Mutating a nanobody against a DUF4286 domain-containing protein

A phenylalanine on a strand of the DUF4286 domain-containing protein from Porphyromonadaceae offered an aromatic surface to the nanobody examined here. All structures were computed, and the effect of each mutation was judged from a model's scoring of the interface, not from measurement.

Target sequence: MILYNTTFVLAPSTEIDFLSFMREVYIPALKADVLVHTPRLHRITTQDKDANALSFALHFYAEGEPHLQDILSNTGLRIADLLVKRFGEQVLGFSTIMHEVE

Starting nanobody: DVQLVESGGGLVQPGGSLRLSCAASGFTFSLYEMGWFRQAPGKEREFIGAIDRDSGITFYAVSVKGRFTISRDNSKNTLYLQMNSLRPEDTAVYYCAASEYFVWWPRFYDYWGQGTLVTVSS

Backbone model:
Amino acid sequence: MILYNTTFVLAPSTEIDFLSFMREVYIPALKADVLVHTPRLHRITTQDKDANALSFALHFYAEGEPHLQDILSNTGLRIADLLVKRFGEQVLGFSTIMHEVE
Amino acid sequence: DVQLVESGGGLVQPGGSLRLSCAASGFTFSLYEMGWFRQAPGKEREFIGAIDRDSGITFYAVSVKGRFTISRDNSKNTLYLQMNSLRPEDTAVYYCAASEYFVWWPRFYDYWGQGTLVTVSS
Repeated sequence: MILYNTTFVLAPSTEIDFLSFMREVYIPALKADVLVHTPRLHRITTQDKDANALSFALHFYAEGEPHLQDILSNTGLRIADLLVKRFGEQVLGFSTIMHEVE
Repeated sequence: DVQLVESGGGLVQPGGSLRLSCAASGFTFSLYEMGWFRQAPGKEREFIGAIDRDSGITFYAVSVKGRFTISRDNSKNTLYLQMNSLRPEDTAVYYCAASEYFVWWPRFYDYWGQGTLVTVSS
């Protein structure tokens, strides 16, 4: 399986709206995609850094590369567009495509 | 020194096609996610799309999906952007960029090209 993780960065003032959006829009859309496995949202905790930034990680698994491409081209594109329209630069994100190392 | 050099820009009529290239040097190209951005006069830099270093998985902005195709050739250290069905609103300076992450925000890109101008006009 391939792990797709997106890290979101936002100010504390945006947290409530972001979590509501994730719970009500973003994650339900991922769960509705039959190719998406086990989407999970986690708060990233850190002790060292800027107290004015919060980070969250949302990951899911895809069976293989064609499946991940399908997810990103359809479900992923739609929810990314909705997120950008709702939050603009108040929520920033970056993703990592991870393959298992045996 | 890291360099990204775009080429292939020019004047093209609406409905036309153009292929951009981005030649990379000074870093291990195959270890980086690559992206294309564009900037029209007086506007913010806009994400076009990105391509993963290993899988070739692509992600496109809604404004270009179905018209633009990103590809890469790791053996030639070159990134490509095939642009079809061009429109006047596609007129911009086009930039390639490199990142450790599969990302659509400019601030997460470490290296940037100088840009190549694409003008779509009748």

Numbering is sequential along each chain rather than following an antibody scheme. Initially, the nanobody's CDR3 loop lay along target Leu92 to Ser95, with Tyr101, Val103 and Phe108 gathered around that phenylalanine, Phe94. CDR2 and nearby framework residues covered the target's helical surface. All mutations were in the nanobody.

In trial 1, D52E/W104T increased predicted affinity. The longer Glu52 in CDR2 packed against target Ile97, as aspartate had. In CDR3, Trp104 had only grazed target Val84 and Ser95, and threonine made no lasting contact, while neighbouring Trp105 traded target Gly93 for Glu89. These contacts did not clearly explain the gain. Both mutations entered the running best.

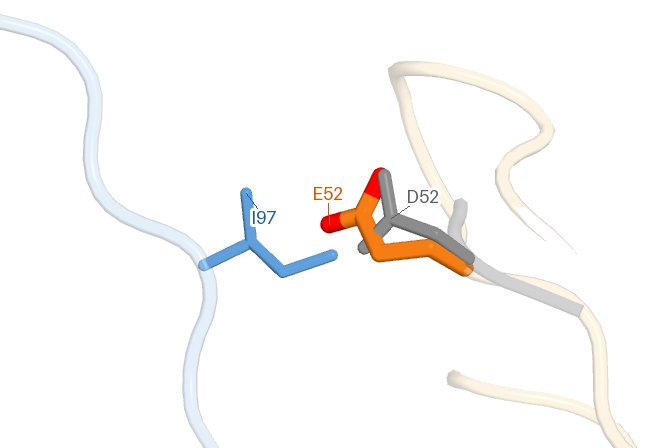
D52E is shown with the old side chain in gray, the new one in orange and target Ile97 in blue. These views use one predicted model apiece and draw its polar contacts as dashes; some don't hold up in repeat predictions, and the text doesn't count them.

Trial 2, Y101I/R107L/F108V, was predicted to bind far more weakly, and the model could not place it reliably. Nanobody Tyr101 and Phe108 had rested on target Phe94, while Arg107 had formed a salt bridge with target Glu89. Aliphatic replacements removed rings and charge together, so the cost of each remained unknown.

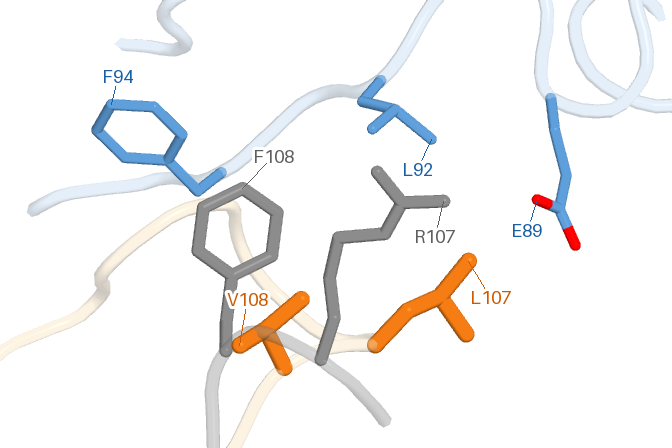
R107L and F108V are overlaid on the earlier pose beside target Glu89, Leu92 and Phe94.

Predicted affinity also fell sharply with F102L/W105N in trial 3, which yielded no dependable pose. Nanobody Phe102 had contacted target Tyr4, Ser95 and Ile97, pairing its backbone with that of Ser95. Trp105 had covered target Val84, Glu89 and Leu92. Either smaller side chain could have left too little packing surface.

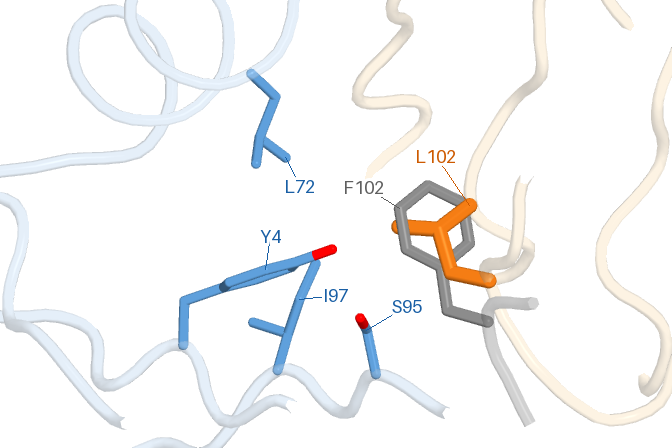
F102L appears with target Tyr4, Leu72, Ser95 and Ile97.

Trial 4 tested W105N alone, and it greatly underperformed in silico, again without a settled pose. This mutation was therefore enough to do the damage in this loop, probably because a small polar amide could not replace the broad indole over target Val84 and Leu92.

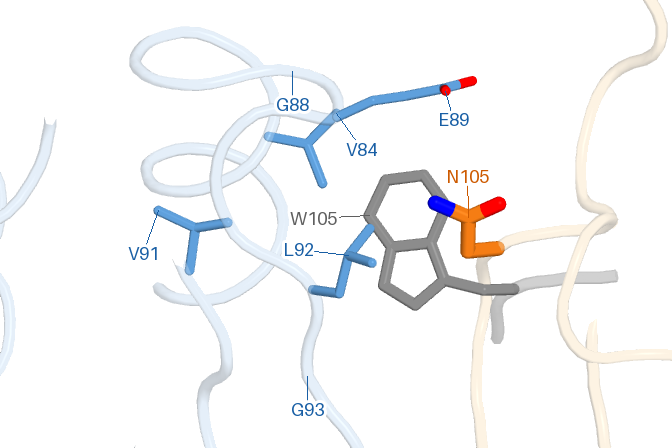
W105N is shown near target Val84, Glu89 and Leu92.

In trial 5, F102H/F108H was predicted to destabilize the complex severely, leaving its geometry uncertain. Histidine kept a flat ring at both CDR3 positions, but a smaller and more polar one, which may have suited target Ile97 or Phe94 poorly.

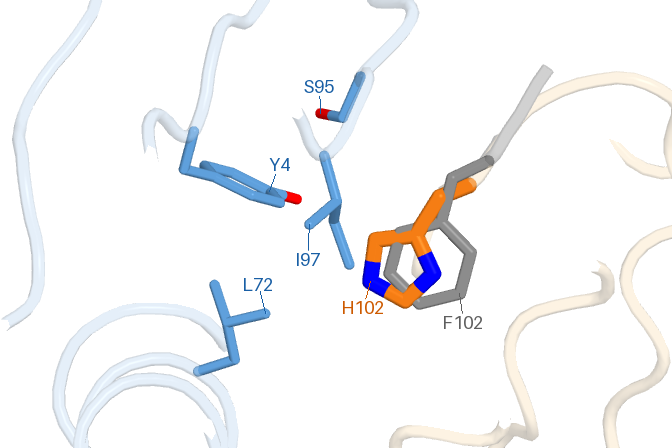
Target Tyr4, Leu72, Ser95 and Ile97 are drawn around F102H.

E52L, in trial 6, was far inferior by the score and could not be positioned with confidence. Leucine might seem a natural partner for target Ile97, so that contact did not explain the result. Since aspartate and glutamate had both been accommodated, CDR2 may have needed an acidic or polar group here.

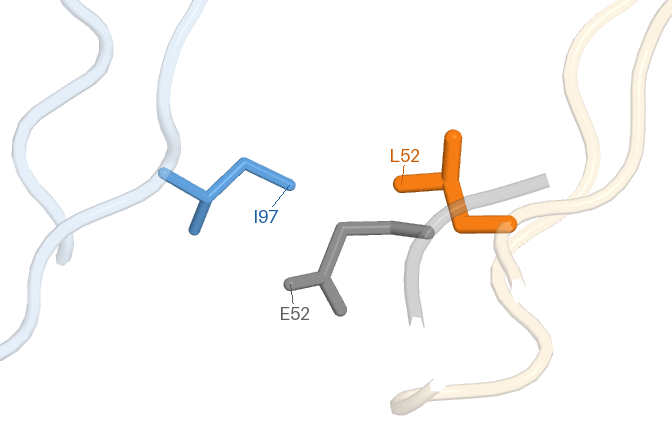
E52L is shown beside target Ile97.

Trial 7 introduced F59V/F108W, and predicted affinity dropped steeply. No reliable complex emerged. In CDR2, Phe59 had spanned target Leu72 and Leu77, a reach that valine probably lacked. Tryptophan at nanobody position 108 might also have crowded target Phe94, but the effects were not separated.

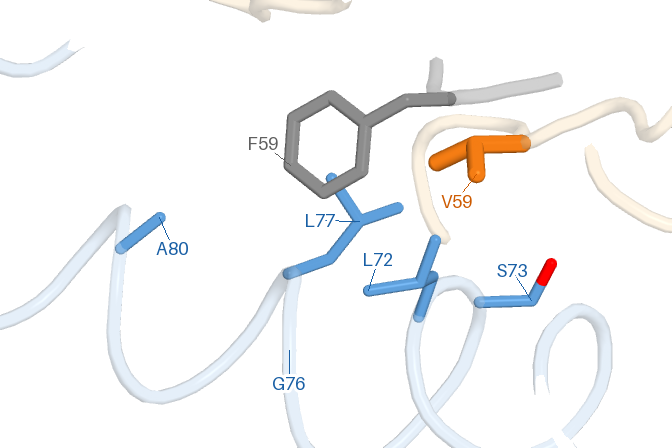
F59V appears with target Leu72, Leu77 and Ala80.

Y101M/F102L/V103Y, in trial 8, was expected to bind much more weakly, and its placement was unresolved. The original CDR3 residues had fitted against target Phe94, Ser95 and their neighbours. Removing two rings while adding one in place of a compact valine plausibly spoiled that fit.

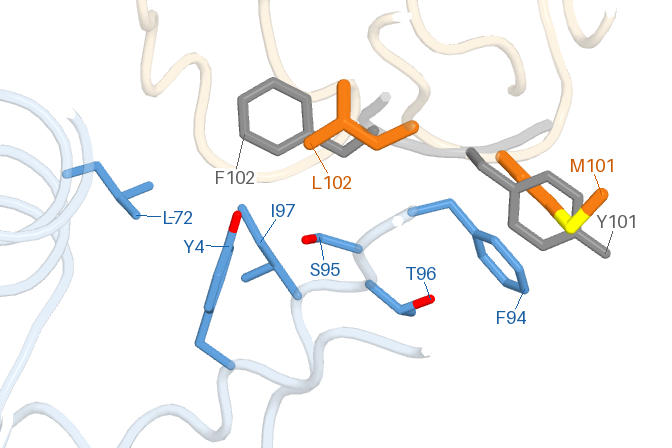
F102L and Y101M are superimposed on the earlier pose near target Tyr4, Phe94, Ser95 and Ile97.

In trial 9, S55T/T58R/Y101R underperformed heavily in silico and gave no trustworthy pose. Nanobody Ser55 had touched target Glu65, Thr58 had hydrogen-bonded to target Gln69, and Tyr101 had leaned on target Phe94. Long, charged arginines were perhaps poor substitutes for a short hydrogen-bonding group and an aromatic ring.

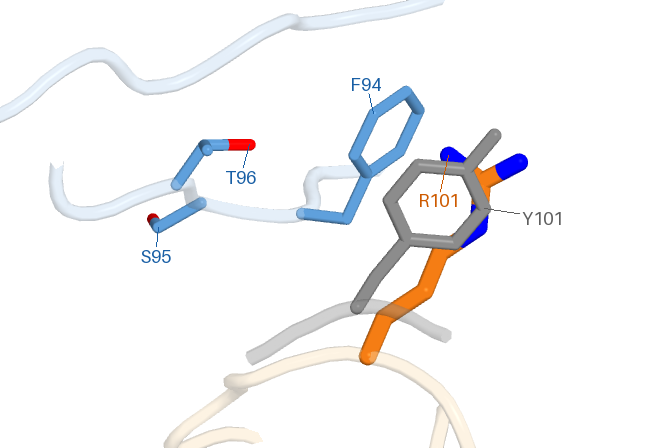
Y101R is drawn with target Phe94, Ser95 and Thr96.

Trial 10, E52D/T58P, was predicted to destabilize the complex greatly, with no clear binding arrangement. Because the starting nanobody had accommodated Asp52, suspicion fell on proline, although it was not tested alone. Proline has neither a backbone amide hydrogen nor a hydroxyl, groups with which Thr58 could engage target Gln69.

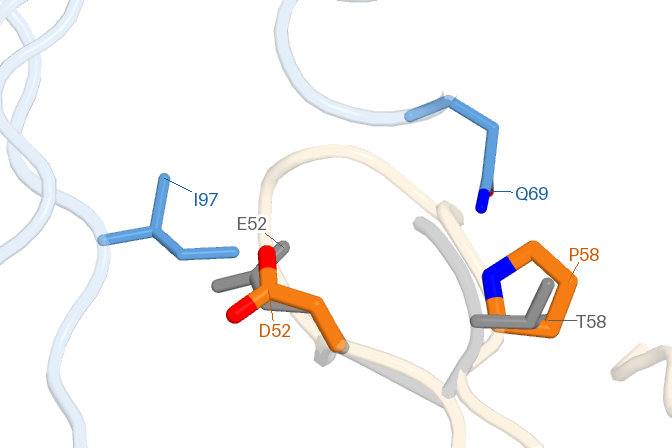
E52D and T58P are laid onto the earlier pose with target Gln69 and Ile97.

With V103T in trial 11, the nanobody was predicted to bind much more tightly. Threonine, nearly the same shape as valine, preserved the packing on target Phe94 and added a hydrogen bond to the backbone of target Gly93. Nanobody Trp105 also gained contact with target Gly88 and Gly93. Satisfying a backbone polar group without sacrificing fit probably explained the gain, and V103T joined the running best.

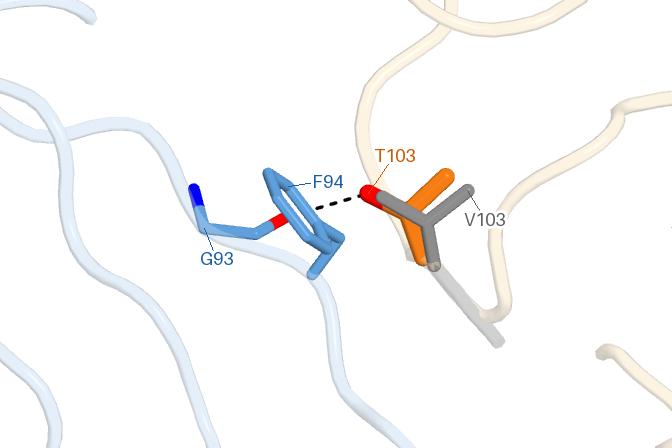
V103T is shown with target Gly93 and Phe94.

Trial 12 repeated W105N on this new background, and it was far inferior by the score. Where tryptophan had covered target Val84, Gly88, Glu89, Leu92 and Gly93, asparagine merely brushed Leu92. The nanobody shifted, and its Ile57 lost contact with target Gln69, suggesting that the indole had anchored the wider interface.

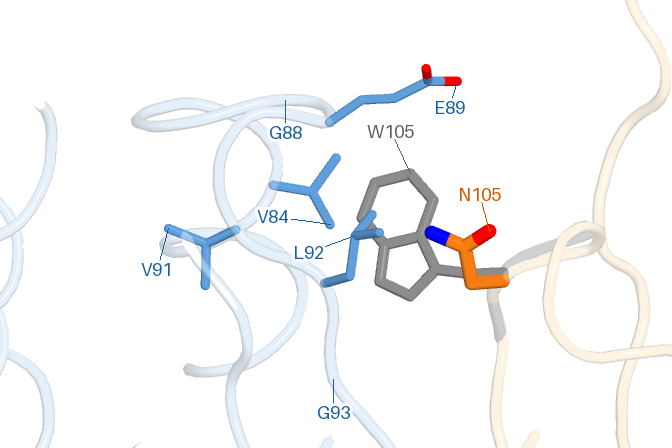
W105N appears alongside target Val84, Gly88, Glu89, Leu92 and Gly93.

I57V/F102W caused a large decrease in predicted affinity in trial 13. The shorter Val57 in CDR2 retained target Ile97 but lost Glu65 and Gln69. Nanobody Trp102 kept the backbone pairing with target Ser95 and reached Tyr4 and Leu72. Lost CDR2 packing or strain from the larger ring may have outweighed the added contacts.

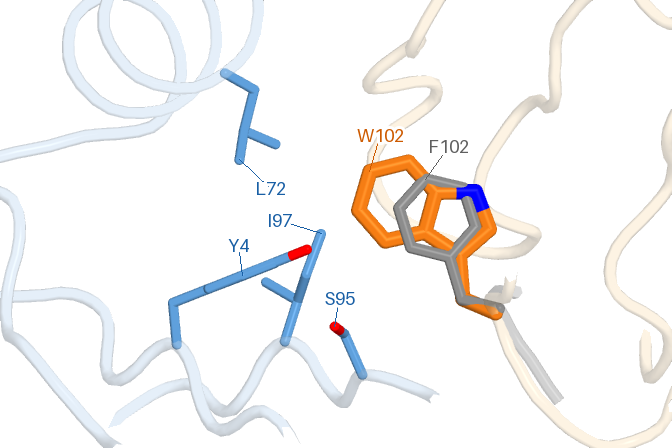
F102W is shown among target Tyr4, Leu72, Ser95 and Ile97.

In trial 14, P106K left predicted affinity essentially unchanged. Nanobody Pro106 had made no consistent target contact. Lysine only skimmed target Glu89, while nanobody Trp105 lost its contact with that residue. Bringing opposite charges near each other was apparently not enough, and the mutation was not kept.

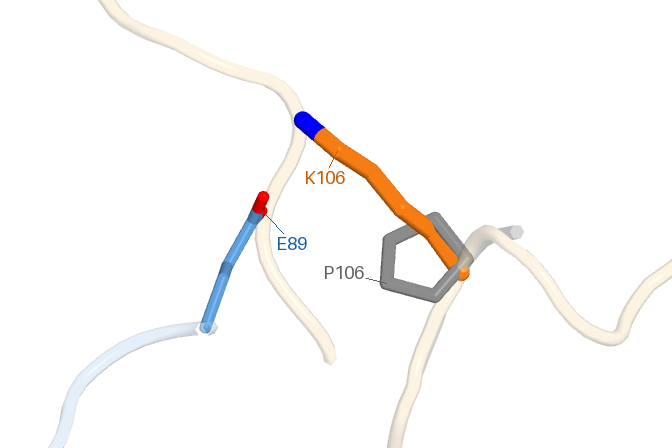
P106K is drawn next to target Glu89.

Trial 15, W105I, was predicted to bind far more weakly and produced no well-defined pose. Hydrophobicity alone seemed insufficient, since a compact, branched side chain could hardly match the indole's coverage of target Val84, Leu92 and their surroundings.

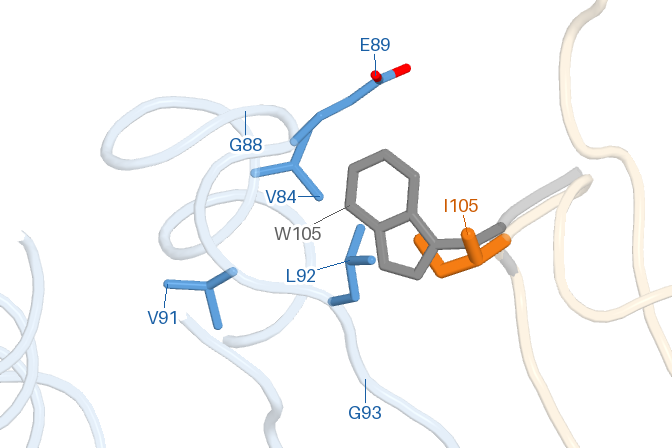
W105I appears with target Val84, Glu89, Leu92 and Gly93.

F102Y underperformed in silico in trial 16. Tyrosine preserved the packing and backbone bond with target Ser95, while nanobody Trp105 exchanged target Gly88 and Glu89 for Leu83 and Val91, including a hydrogen bond to the Val91 backbone. The added hydroxyl showed no bonding partner and may have been costly to bury.

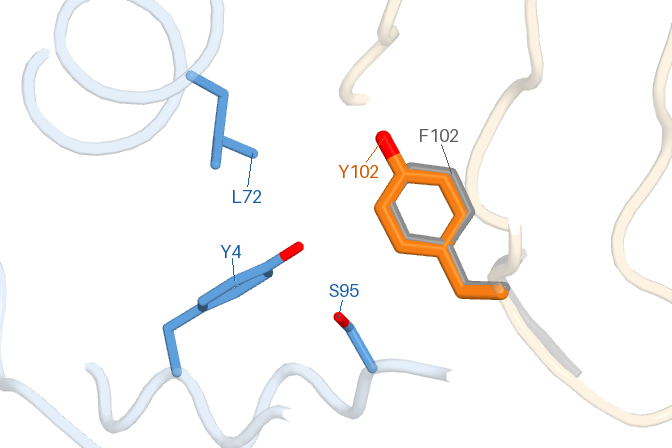
F102Y is shown near target Tyr4, Leu72 and Ser95.

In trial 17, T104W/W105N/P106K was predicted to stabilize the complex. Nanobody Trp104 now packed against target Thr6, Leu83 and Gly93, whereas threonine had made no steady contact. Asn105 touched target Leu92 and hydrogen-bonded to the Gly93 backbone, and Lys106 formed a salt bridge with target Glu89. Alone, W105N had been damaging and P106K neutral, so the mutations appeared to cooperate. Perhaps the indole at position 104 took over as anchor, freeing position 105 for a polar role. All three passed into the running best.

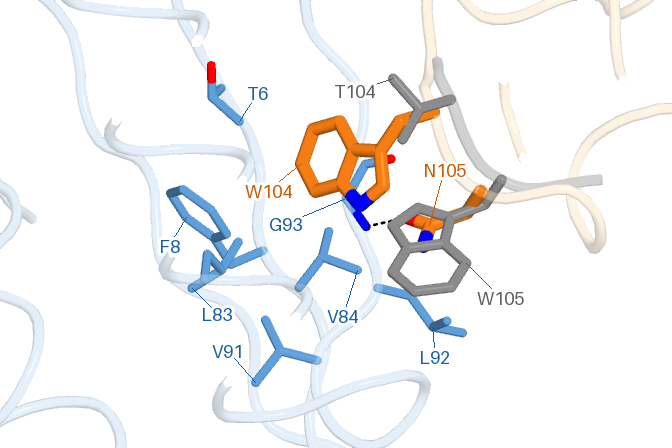
W105N and T104W are drawn with target Thr6, Leu83, Leu92 and Gly93.

Y101H, in trial 18, was about equal by the score and was not retained. Histidine lay against target Phe94 as tyrosine had, suggesting that a smaller flat ring could serve at this CDR3 position.

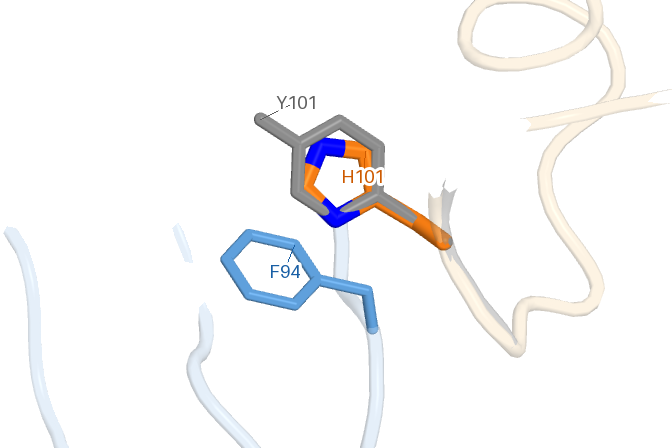
Y101H is shown beside target Phe94.

Trial 19, T58F/F102V/W104Y, sharply decreased predicted affinity and left the pose undetermined. It removed the nanobody's hydroxyl near target Gln69 and its ring beside target Ser95, and shrank the ring against target Thr6 and Leu83. Any of these changes could have contributed.

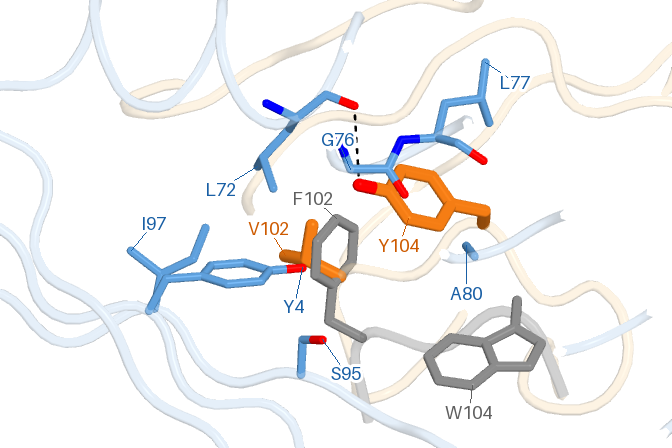
W104Y and F102V appear with target residues including Tyr4, Leu72, Ala80 and Ser95.

The best design overall came from trial 17 and was predicted to bind far more tightly than the start. It carried D52E/V103T/W105N/P106K, position 104 having returned to tryptophan.

Final nanobody: DVQLVESGGGLVQPGGSLRLSCAASGFTFSLYEMGWFRQAPGKEREFIGAIERDSGITFYAVSVKGRFTISRDNSKNTLYLQMNSLRPEDTAVYYCAASEYFTWNKRFYDYWGQGTLVTVSS

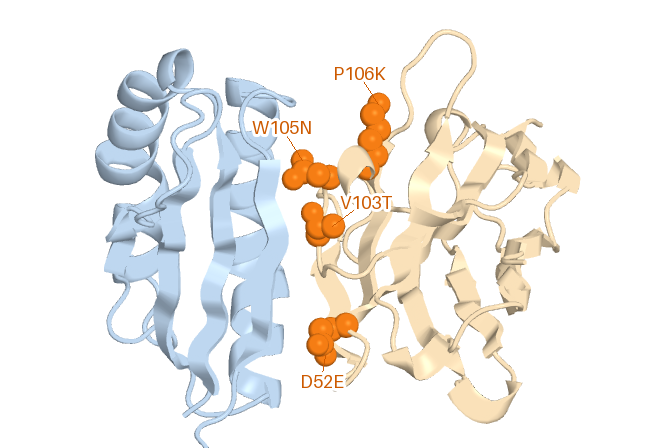
The final complex is shown with the target in pale blue, the nanobody in pale orange and side chains that differ from the start as orange spheres.

Against this target, the predictions favored a CDR3 that combined aromatic packing with hydrogen bonds to the target's strand backbone. That meant rings at nanobody positions 101 and 108 against target Phe94, phenylalanine at 102 beside target Ser95, and threonine at 103 bonding to target Gly93. They also favored a well-packed tryptophan, best placed at nanobody position 104 with Asn105 beside it and Lys106 paired with target Glu89. In CDR2, the preferred set was an acidic residue at 52, Thr58 for target Gln69, and hydrophobic Ile57 and Phe59 against the helical surface. The changes to avoid in the nanobody were leucine at 52, replacing Phe102, stripping several rings at once, and removing Trp105 without a neighbouring tryptophan to take over.